# Nanobody variants against a plasmid stabilization protein

Target, a plasmid stabilization protein from the Bacteroidota/Chlorobiota group: MENGYKILWTDHALEELAETYDYLESNFSSKELRKLSREIASTLDITSMDPEIHPTADGFENIRRVVILTYNTLYYQIEGESIIILSFFSNRQNPDKRSF

Starting nanobody (VHH): QVQLVESGGGLVQAGGSLRLSCAASGRIDRNYIGGWYRQAPGKQRELVAAIFRDILTVYGDFVKGRFTISRGNAKNTVYLQMNSLSVEDTAVYYCAALVKSPNRFDIMIEEDYDYWGQGTQVTVSS

The site combines a helical face of the target, including Asp11, Leu14, Leu17, Tyr21 and Asp22, with strands bearing Lys6 to Trp9, Glu79 and Ile84. At the start, the binder's CDR2 residues Phe52, Ile55 and Leu56 cover target Trp9, Leu14, Leu17 and Tyr21, while Arg30 (CDR1) and Arg53 (CDR2) pair with target Asp22. In CDR3, Ser101 and Phe105 meet target Asp11, and Arg104 and Asp106 form salt bridges with target Glu79 and Lys6, respectively.

All structures and binding outcomes here are computed, and none has been measured. Numbering is sequential along each chain, with no antibody scheme applied. Each mutant is built on and compared with the incumbent, the best design so far.

## 1. Ile55Tyr

The Ile55Tyr mutant's predicted affinity is maintained. Isoleucine lies against target Leu17 and Tyr21, whereas tyrosine, in a different binder pose, rests on target Asp11 and hydrogen-bonds to it. The larger, more polar side chain seems to trade one arrangement for a comparable one. The starting design remains the incumbent.

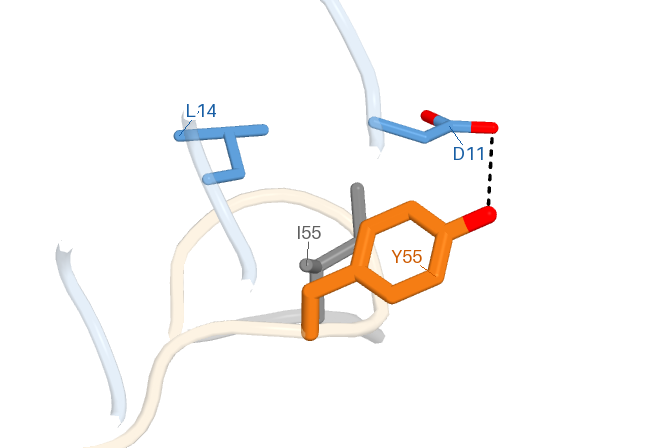
Ile55Tyr near target Asp11 and Leu14, with the old binder laid onto the new pose (old side chain gray, new orange, target residues blue). Each close-up shows one of several predicted models, with close polar atoms joined by dashes; the description keeps to bonds found in a majority of the models.

## 2. Ile55Tyr+Leu56Val+Ser101Thr+Phe105Ser

This change is predicted to hurt binding and is dropped. The mutant cannot be placed reliably on the target, so its contacts are unknown. The replaced residues cover target Trp9, Asp11, Leu14, Leu17 and Tyr21, making lost hydrophobic packing a plausible cause, though no single swap can be blamed.

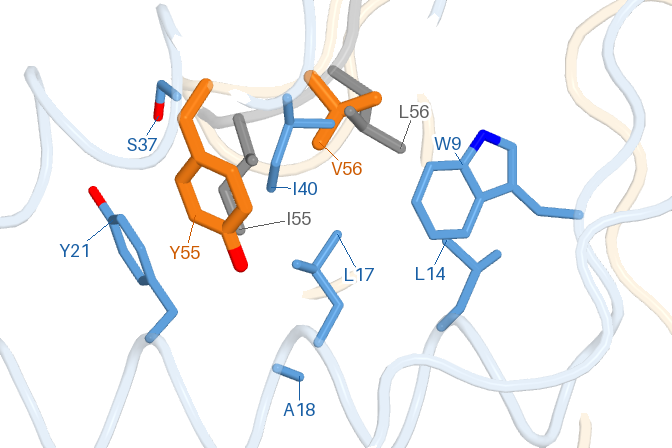
Ile55Tyr and Leu56Val, with target Trp9, Leu14, Leu17 and Tyr21.

## 3. Ser101Lys

With Ser101Lys introduced, modelled affinity rises. Serine's hydrogen bond to target Asp11 gives way to lysine packing against Asp11 and Leu14, while binder Asp106 loses its salt bridge to target Lys6. The lysine forms no salt bridge itself, so the gain may come from its long aliphatic stem reaching the helix. This mutant becomes the incumbent.

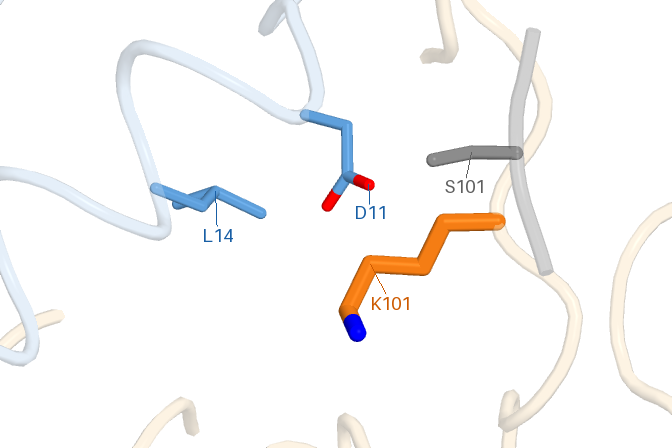
Ser101Lys beside target Asp11 and Leu14.

## 4. Ile55Tyr+Tyr59Leu+Pro102Val+Phe105Glu

With these swaps in place, predicted binding is weaker than for the incumbent, which stays. The pose shifts, and binder residue 55 keeps target Tyr21 but exchanges Leu17, Leu36 and Ser37 for Leu33 and Arg34. Glu105 loses phenylalanine's backbone hydrogen bond to target Trp9 and its packing on Trp9 and Leu14, and binder Arg104 leaves target Glu79 and Ile84. Binder positions 59 and 102 make little or no contact, so the other two swaps are the likelier causes.

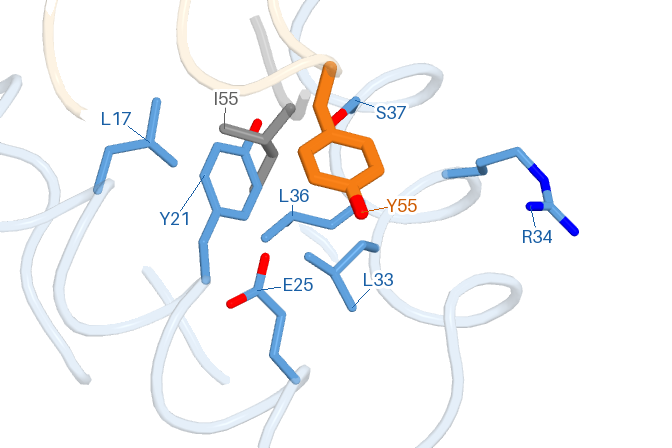
Ile55Tyr among target Leu17, Tyr21, Leu33, Arg34 and Ser37.

## 5. Arg30Ser+Lys101Arg+Arg104Tyr+Asp106Asn

The computed effect of this combination on binding is neutral. Binder positions 30 and 104 give up salt bridges to target Asp22 and Glu79, and Asn106 loses touch with target Lys6. In return, Arg101 pairs with target Asp11, and Tyr104 lies against target Thr10 and Ile84. Gains and losses may cancel, and the incumbent is unchanged.

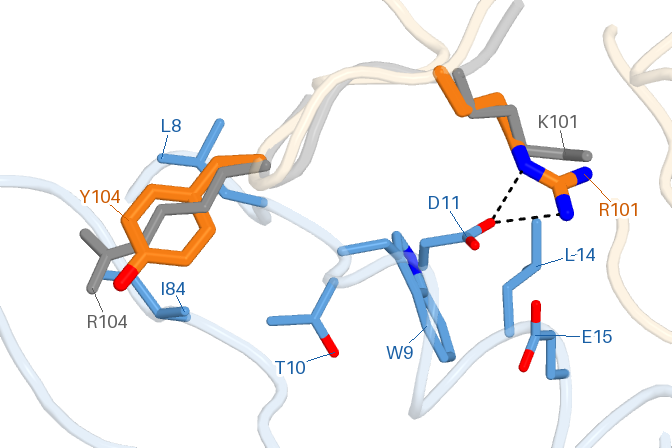
Arg104Tyr and Lys101Arg, with target Thr10, Asp11, Leu14 and Ile84.

## 6. Asp54Lys+Arg104Glu+Asp106Asn

This mutant's predicted affinity decreases sharply, and it is set aside. Glu104 loses arginine's salt bridge to target Glu79 and its contact with Ile84, only grazing Trp9 and Thr10. Lys54 settles against target Tyr21, and Asn106 keeps target Leu8. Putting an acid where the target offers another acid is the likeliest cause, although that swap is not isolated.

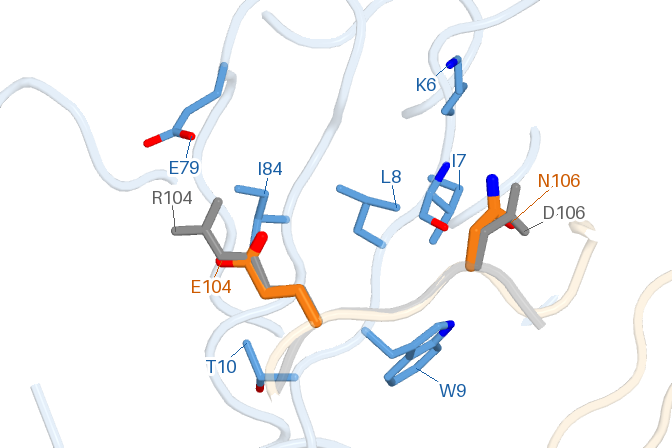
Arg104Glu and Asp106Asn, with target Lys6, Leu8, Glu79 and Ile84.

## 7. Lys101Arg+Pro102Gly+Asp106Asn

This change is expected to help binding, and all three swaps enter the incumbent. Arg101 keeps target Leu14 and adds a salt bridge to Asp11, while Asn106 retains target Leu8 but not Lys6. Binder Ile33 and Phe105 pick up target Leu14 and Thr10, respectively. Gly102 has no lasting contact, but its flexibility could help the loop settle.

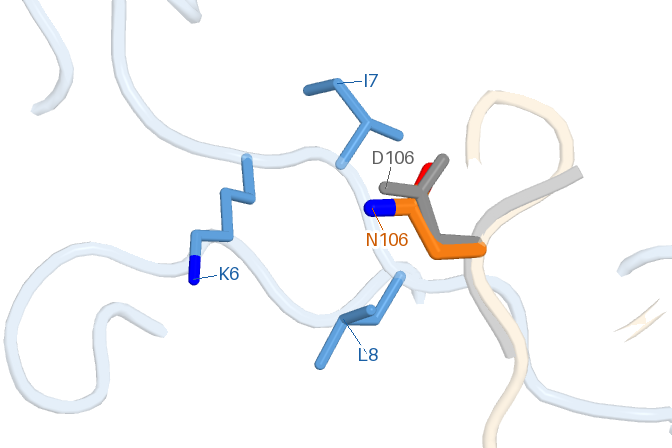
Asp106Asn beside target Lys6, Ile7 and Leu8.

## 8. Lys100Arg+Asn103Ala+Ile107Phe

With these swaps introduced, computed affinity falls, and none is kept. Binder residue 100 stays off the target, and residue 103 skims target Trp9 to Asp11 as before. Phe107 gains packing against target Trp9 and Leu14, and binder Asn106 adds a hydrogen bond to the backbone of target Ile7. The contacts do not explain the decline.

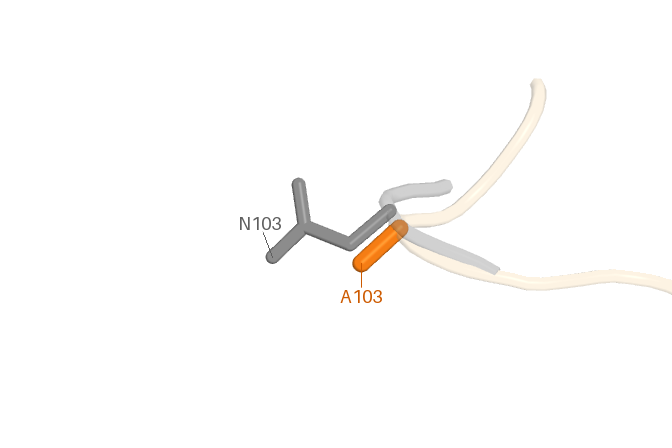
Asn103Ala, with no target residue close enough to be drawn.

## 9. Phe52Ile+Arg101Lys+Asn106Trp

With this set in place, modelled binding is far weaker than for the incumbent, which stands. The binder adopts another pose. Ile52 keeps target Leu14 but loses Leu17 and Ala18, Lys101 has no stable partner, and residue 106 moves from target Leu8 to Ser37. Shrinking the aromatic group on the helix while adding bulk beside the strand may make the earlier pose unfavorable.

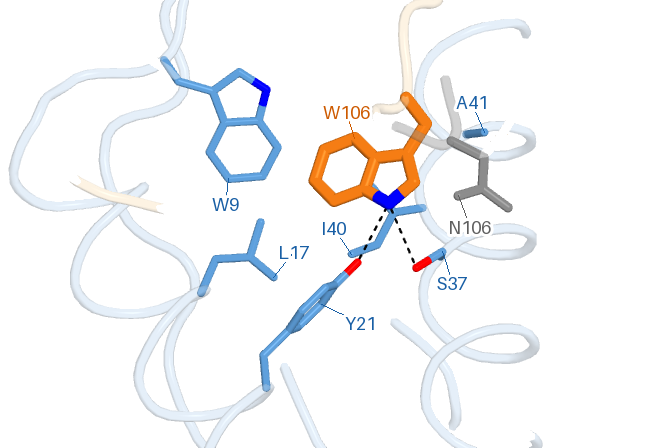
Asn106Trp with target Trp9, Leu17, Tyr21 and Ser37, the old binder laid onto the new pose.

## 10. Asn106Asp

The predicted effect of Asn106Asp on binding is neutral. Aspartate keeps target Leu8 and adds contact with Lys6, without a salt bridge. Either small polar residue appears to fit here, and the incumbent retains asparagine.

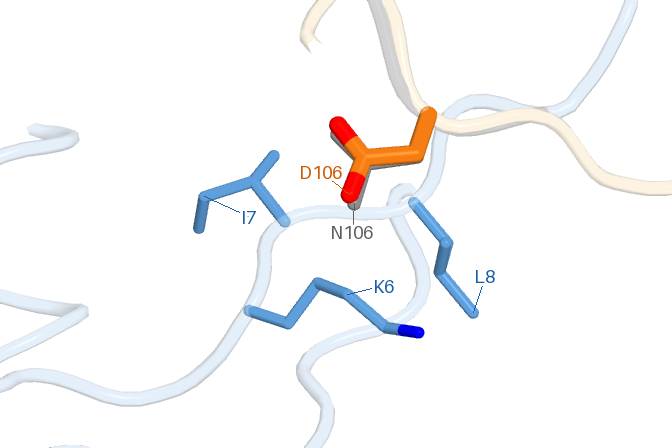
Asn106Asp beside target Lys6, Ile7 and Leu8.

## 11. Arg30Ser+Gly102Pro+Phe105Ala+Asn106Asp

This mutant's modelled affinity decreases, so it is not carried forward. Ser30 loses arginine's salt bridges to target Asp22 and Glu25. Ala105 preserves the backbone hydrogen bond to target Trp9 but sheds the ring's packing on Trp9, Thr10 and Leu14. A salt bridge from Asp106 to target Lys6 apparently does not compensate, and Pro102, which makes no lasting contact, may also restrict the loop.

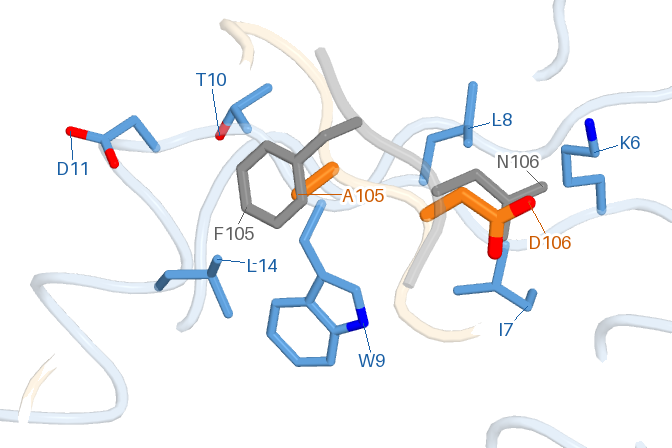
Phe105Ala and Asn106Asp, with target Lys6, Leu8, Trp9 and Leu14.

## 12. Arg101Lys

The Arg101Lys change is predicted to hurt binding, and the incumbent keeps arginine. Lysine touches target Asp11 and Leu14 but lacks the salt bridge to Asp11, and binder Arg30 loses its pairing with target Glu25. In this version of the loop, the broad guanidinium group probably engages the acid more readily than an amine does.

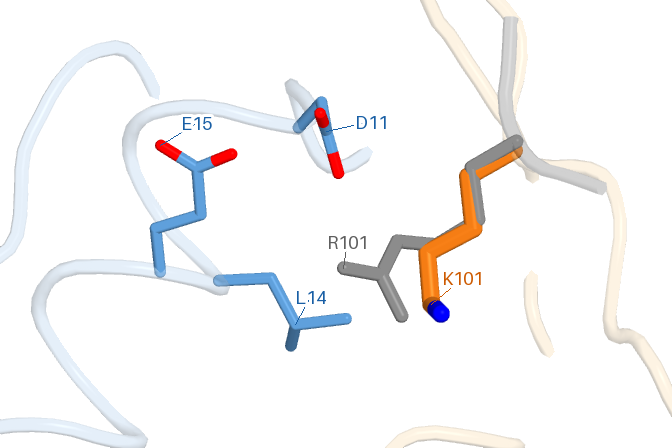
Arg101Lys near target Asp11, Leu14 and Glu15.

## 13. Arg30Ser+Asn103Ser+Phe105Ala

With these swaps introduced, expected affinity falls, and the incumbent stays. Ser30 again forfeits target Asp22 and Glu25, and Ala105 keeps only its backbone bond to target Trp9. Ser103 gains a backbone hydrogen bond with target Asp11, and binder Lys75 pairs with target Glu25. The overlap with mutant 11 implicates Arg30Ser, Phe105Ala or both, without separating them.

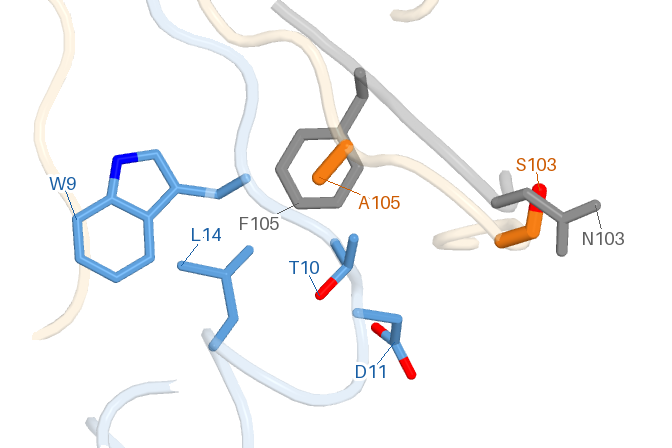
Phe105Ala and Asn103Ser, with target Trp9, Thr10, Asp11 and Leu14.

## 14. Leu56Val

With Leu56Val in place, computed binding is weaker than for the incumbent, so leucine stays. Leucine nestles against target Trp9 and Leu17, whereas valine only brushes Leu17 and Ser37. Neighboring binder Ile55 also loses target Ile40. The shorter, beta-branched side chain probably cannot reach far enough into this hydrophobic patch.

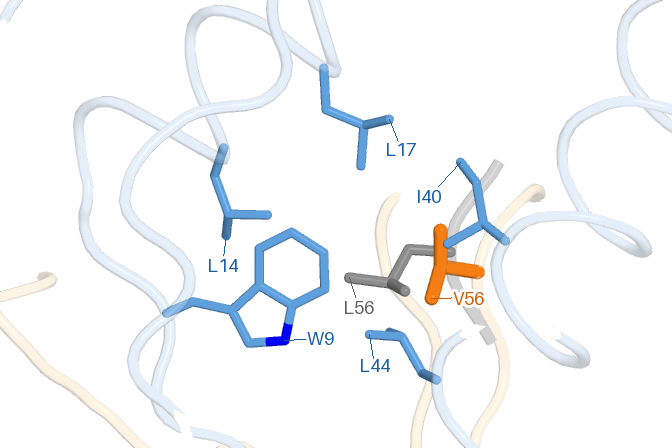
Leu56Val among target Trp9, Leu14, Leu17, Ile40 and Leu44.

## 15. Arg101Lys+Phe105Thr+Asn106Asp+Ile109Asp

The predicted effect of this combination is favorable for binding, and it becomes the incumbent. Lys101 keeps target Leu14 but loses the Asp11 salt bridge, and Thr105 retains only the backbone bond to target Trp9. Asp106 stays on target Leu8, and residue 109 has no stable contact before or after.

Elsewhere, binder Asn103 gains packing on target Thr10 and a hydrogen bond to the Asp11 backbone, and binder Arg104 reaches target Leu8. CDR3 may therefore sit better along the strand. No swap can take the credit alone, and since Arg101Lys by itself is unfavorable, the benefit presumably depends on its companions.

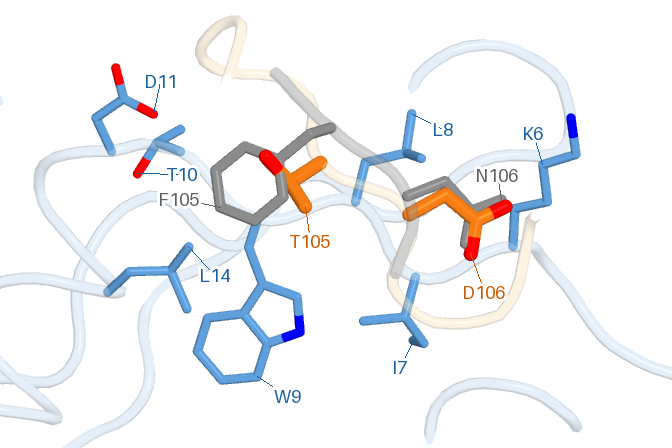
Phe105Thr and Asn106Asp, with target Leu8, Trp9, Thr10 and Asp11.

## 16. Phe52Ser+Asp54Ile+Ile55Val

This mutant's predicted affinity decreases greatly, and it is discarded. No dependable pose emerges. In the incumbent, Phe52 covers target Leu14, Leu17 and Ala18, Asp54 meets target Tyr21, and Ile55 fits among target Leu17, Thr20, Tyr21 and Ile40. Removing the ring and shortening residue 55 plausibly undermines this hydrophobic core, though Asp54Ile may also contribute.

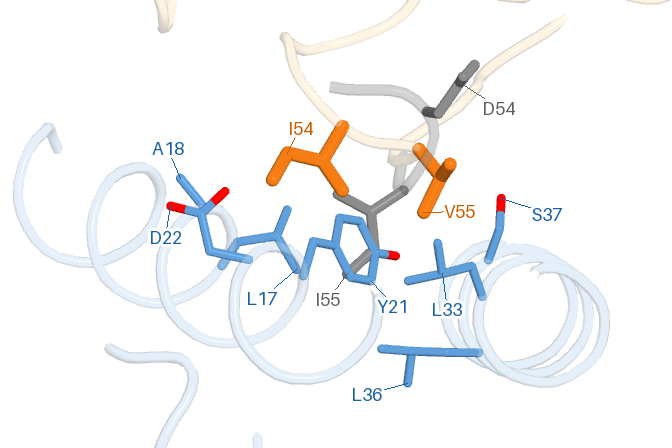
Ile55Val and Asp54Ile, with target Leu17, Ala18, Tyr21 and Ser37.

## The best design and what the target wants

The best design overall is mutant 15: QVQLVESGGGLVQAGGSLRLSCAASGRIDRNYIGGWYRQAPGKQRELVAAIFRDILTVYGDFVKGRFTISRGNAKNTVYLQMNSLSVEDTAVYYCAALVKKGNRTDIMDEEDYDYWGQGTQVTVSS

It differs from the start by Ser101Lys+Pro102Gly+Phe105Thr+Ile109Asp, all in CDR3. Its predicted binding is far better than the start's, and its interface is modelled with confidence.

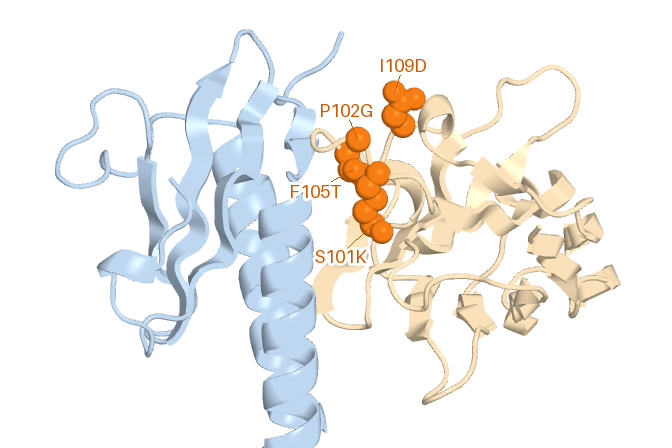
The whole final complex, target pale blue and binder pale orange, with side chains that differ from the start as orange spheres.

On the helical face, the predictions favor full-sized hydrophobic residues in CDR2: Phe52, Ile55 and Leu56, gathered around target Leu17. Binder Arg30 and Arg53 complement target Asp22 alongside them, although neither arginine is tested alone.

In CDR3, they favor a long, basic residue at 101 that reaches target Leu14, with arginine ahead in the direct comparison but lysine present in the best design. Arg104 suits target Glu79 and Ile84, and tyrosine is tolerated there in one combination. Position 105 bonds through its backbone to target Trp9 and can carry phenylalanine or, in the final loop, threonine. Aspartate or asparagine serves at 106, and glycine at 102 accompanies the best designs.

The predictions argue against shortening Leu56. On the less certain evidence of combined swaps, they also disfavor removing the ring at binder position 52, an acid at 104, alanine, serine or glutamate at 105, and tryptophan at 106.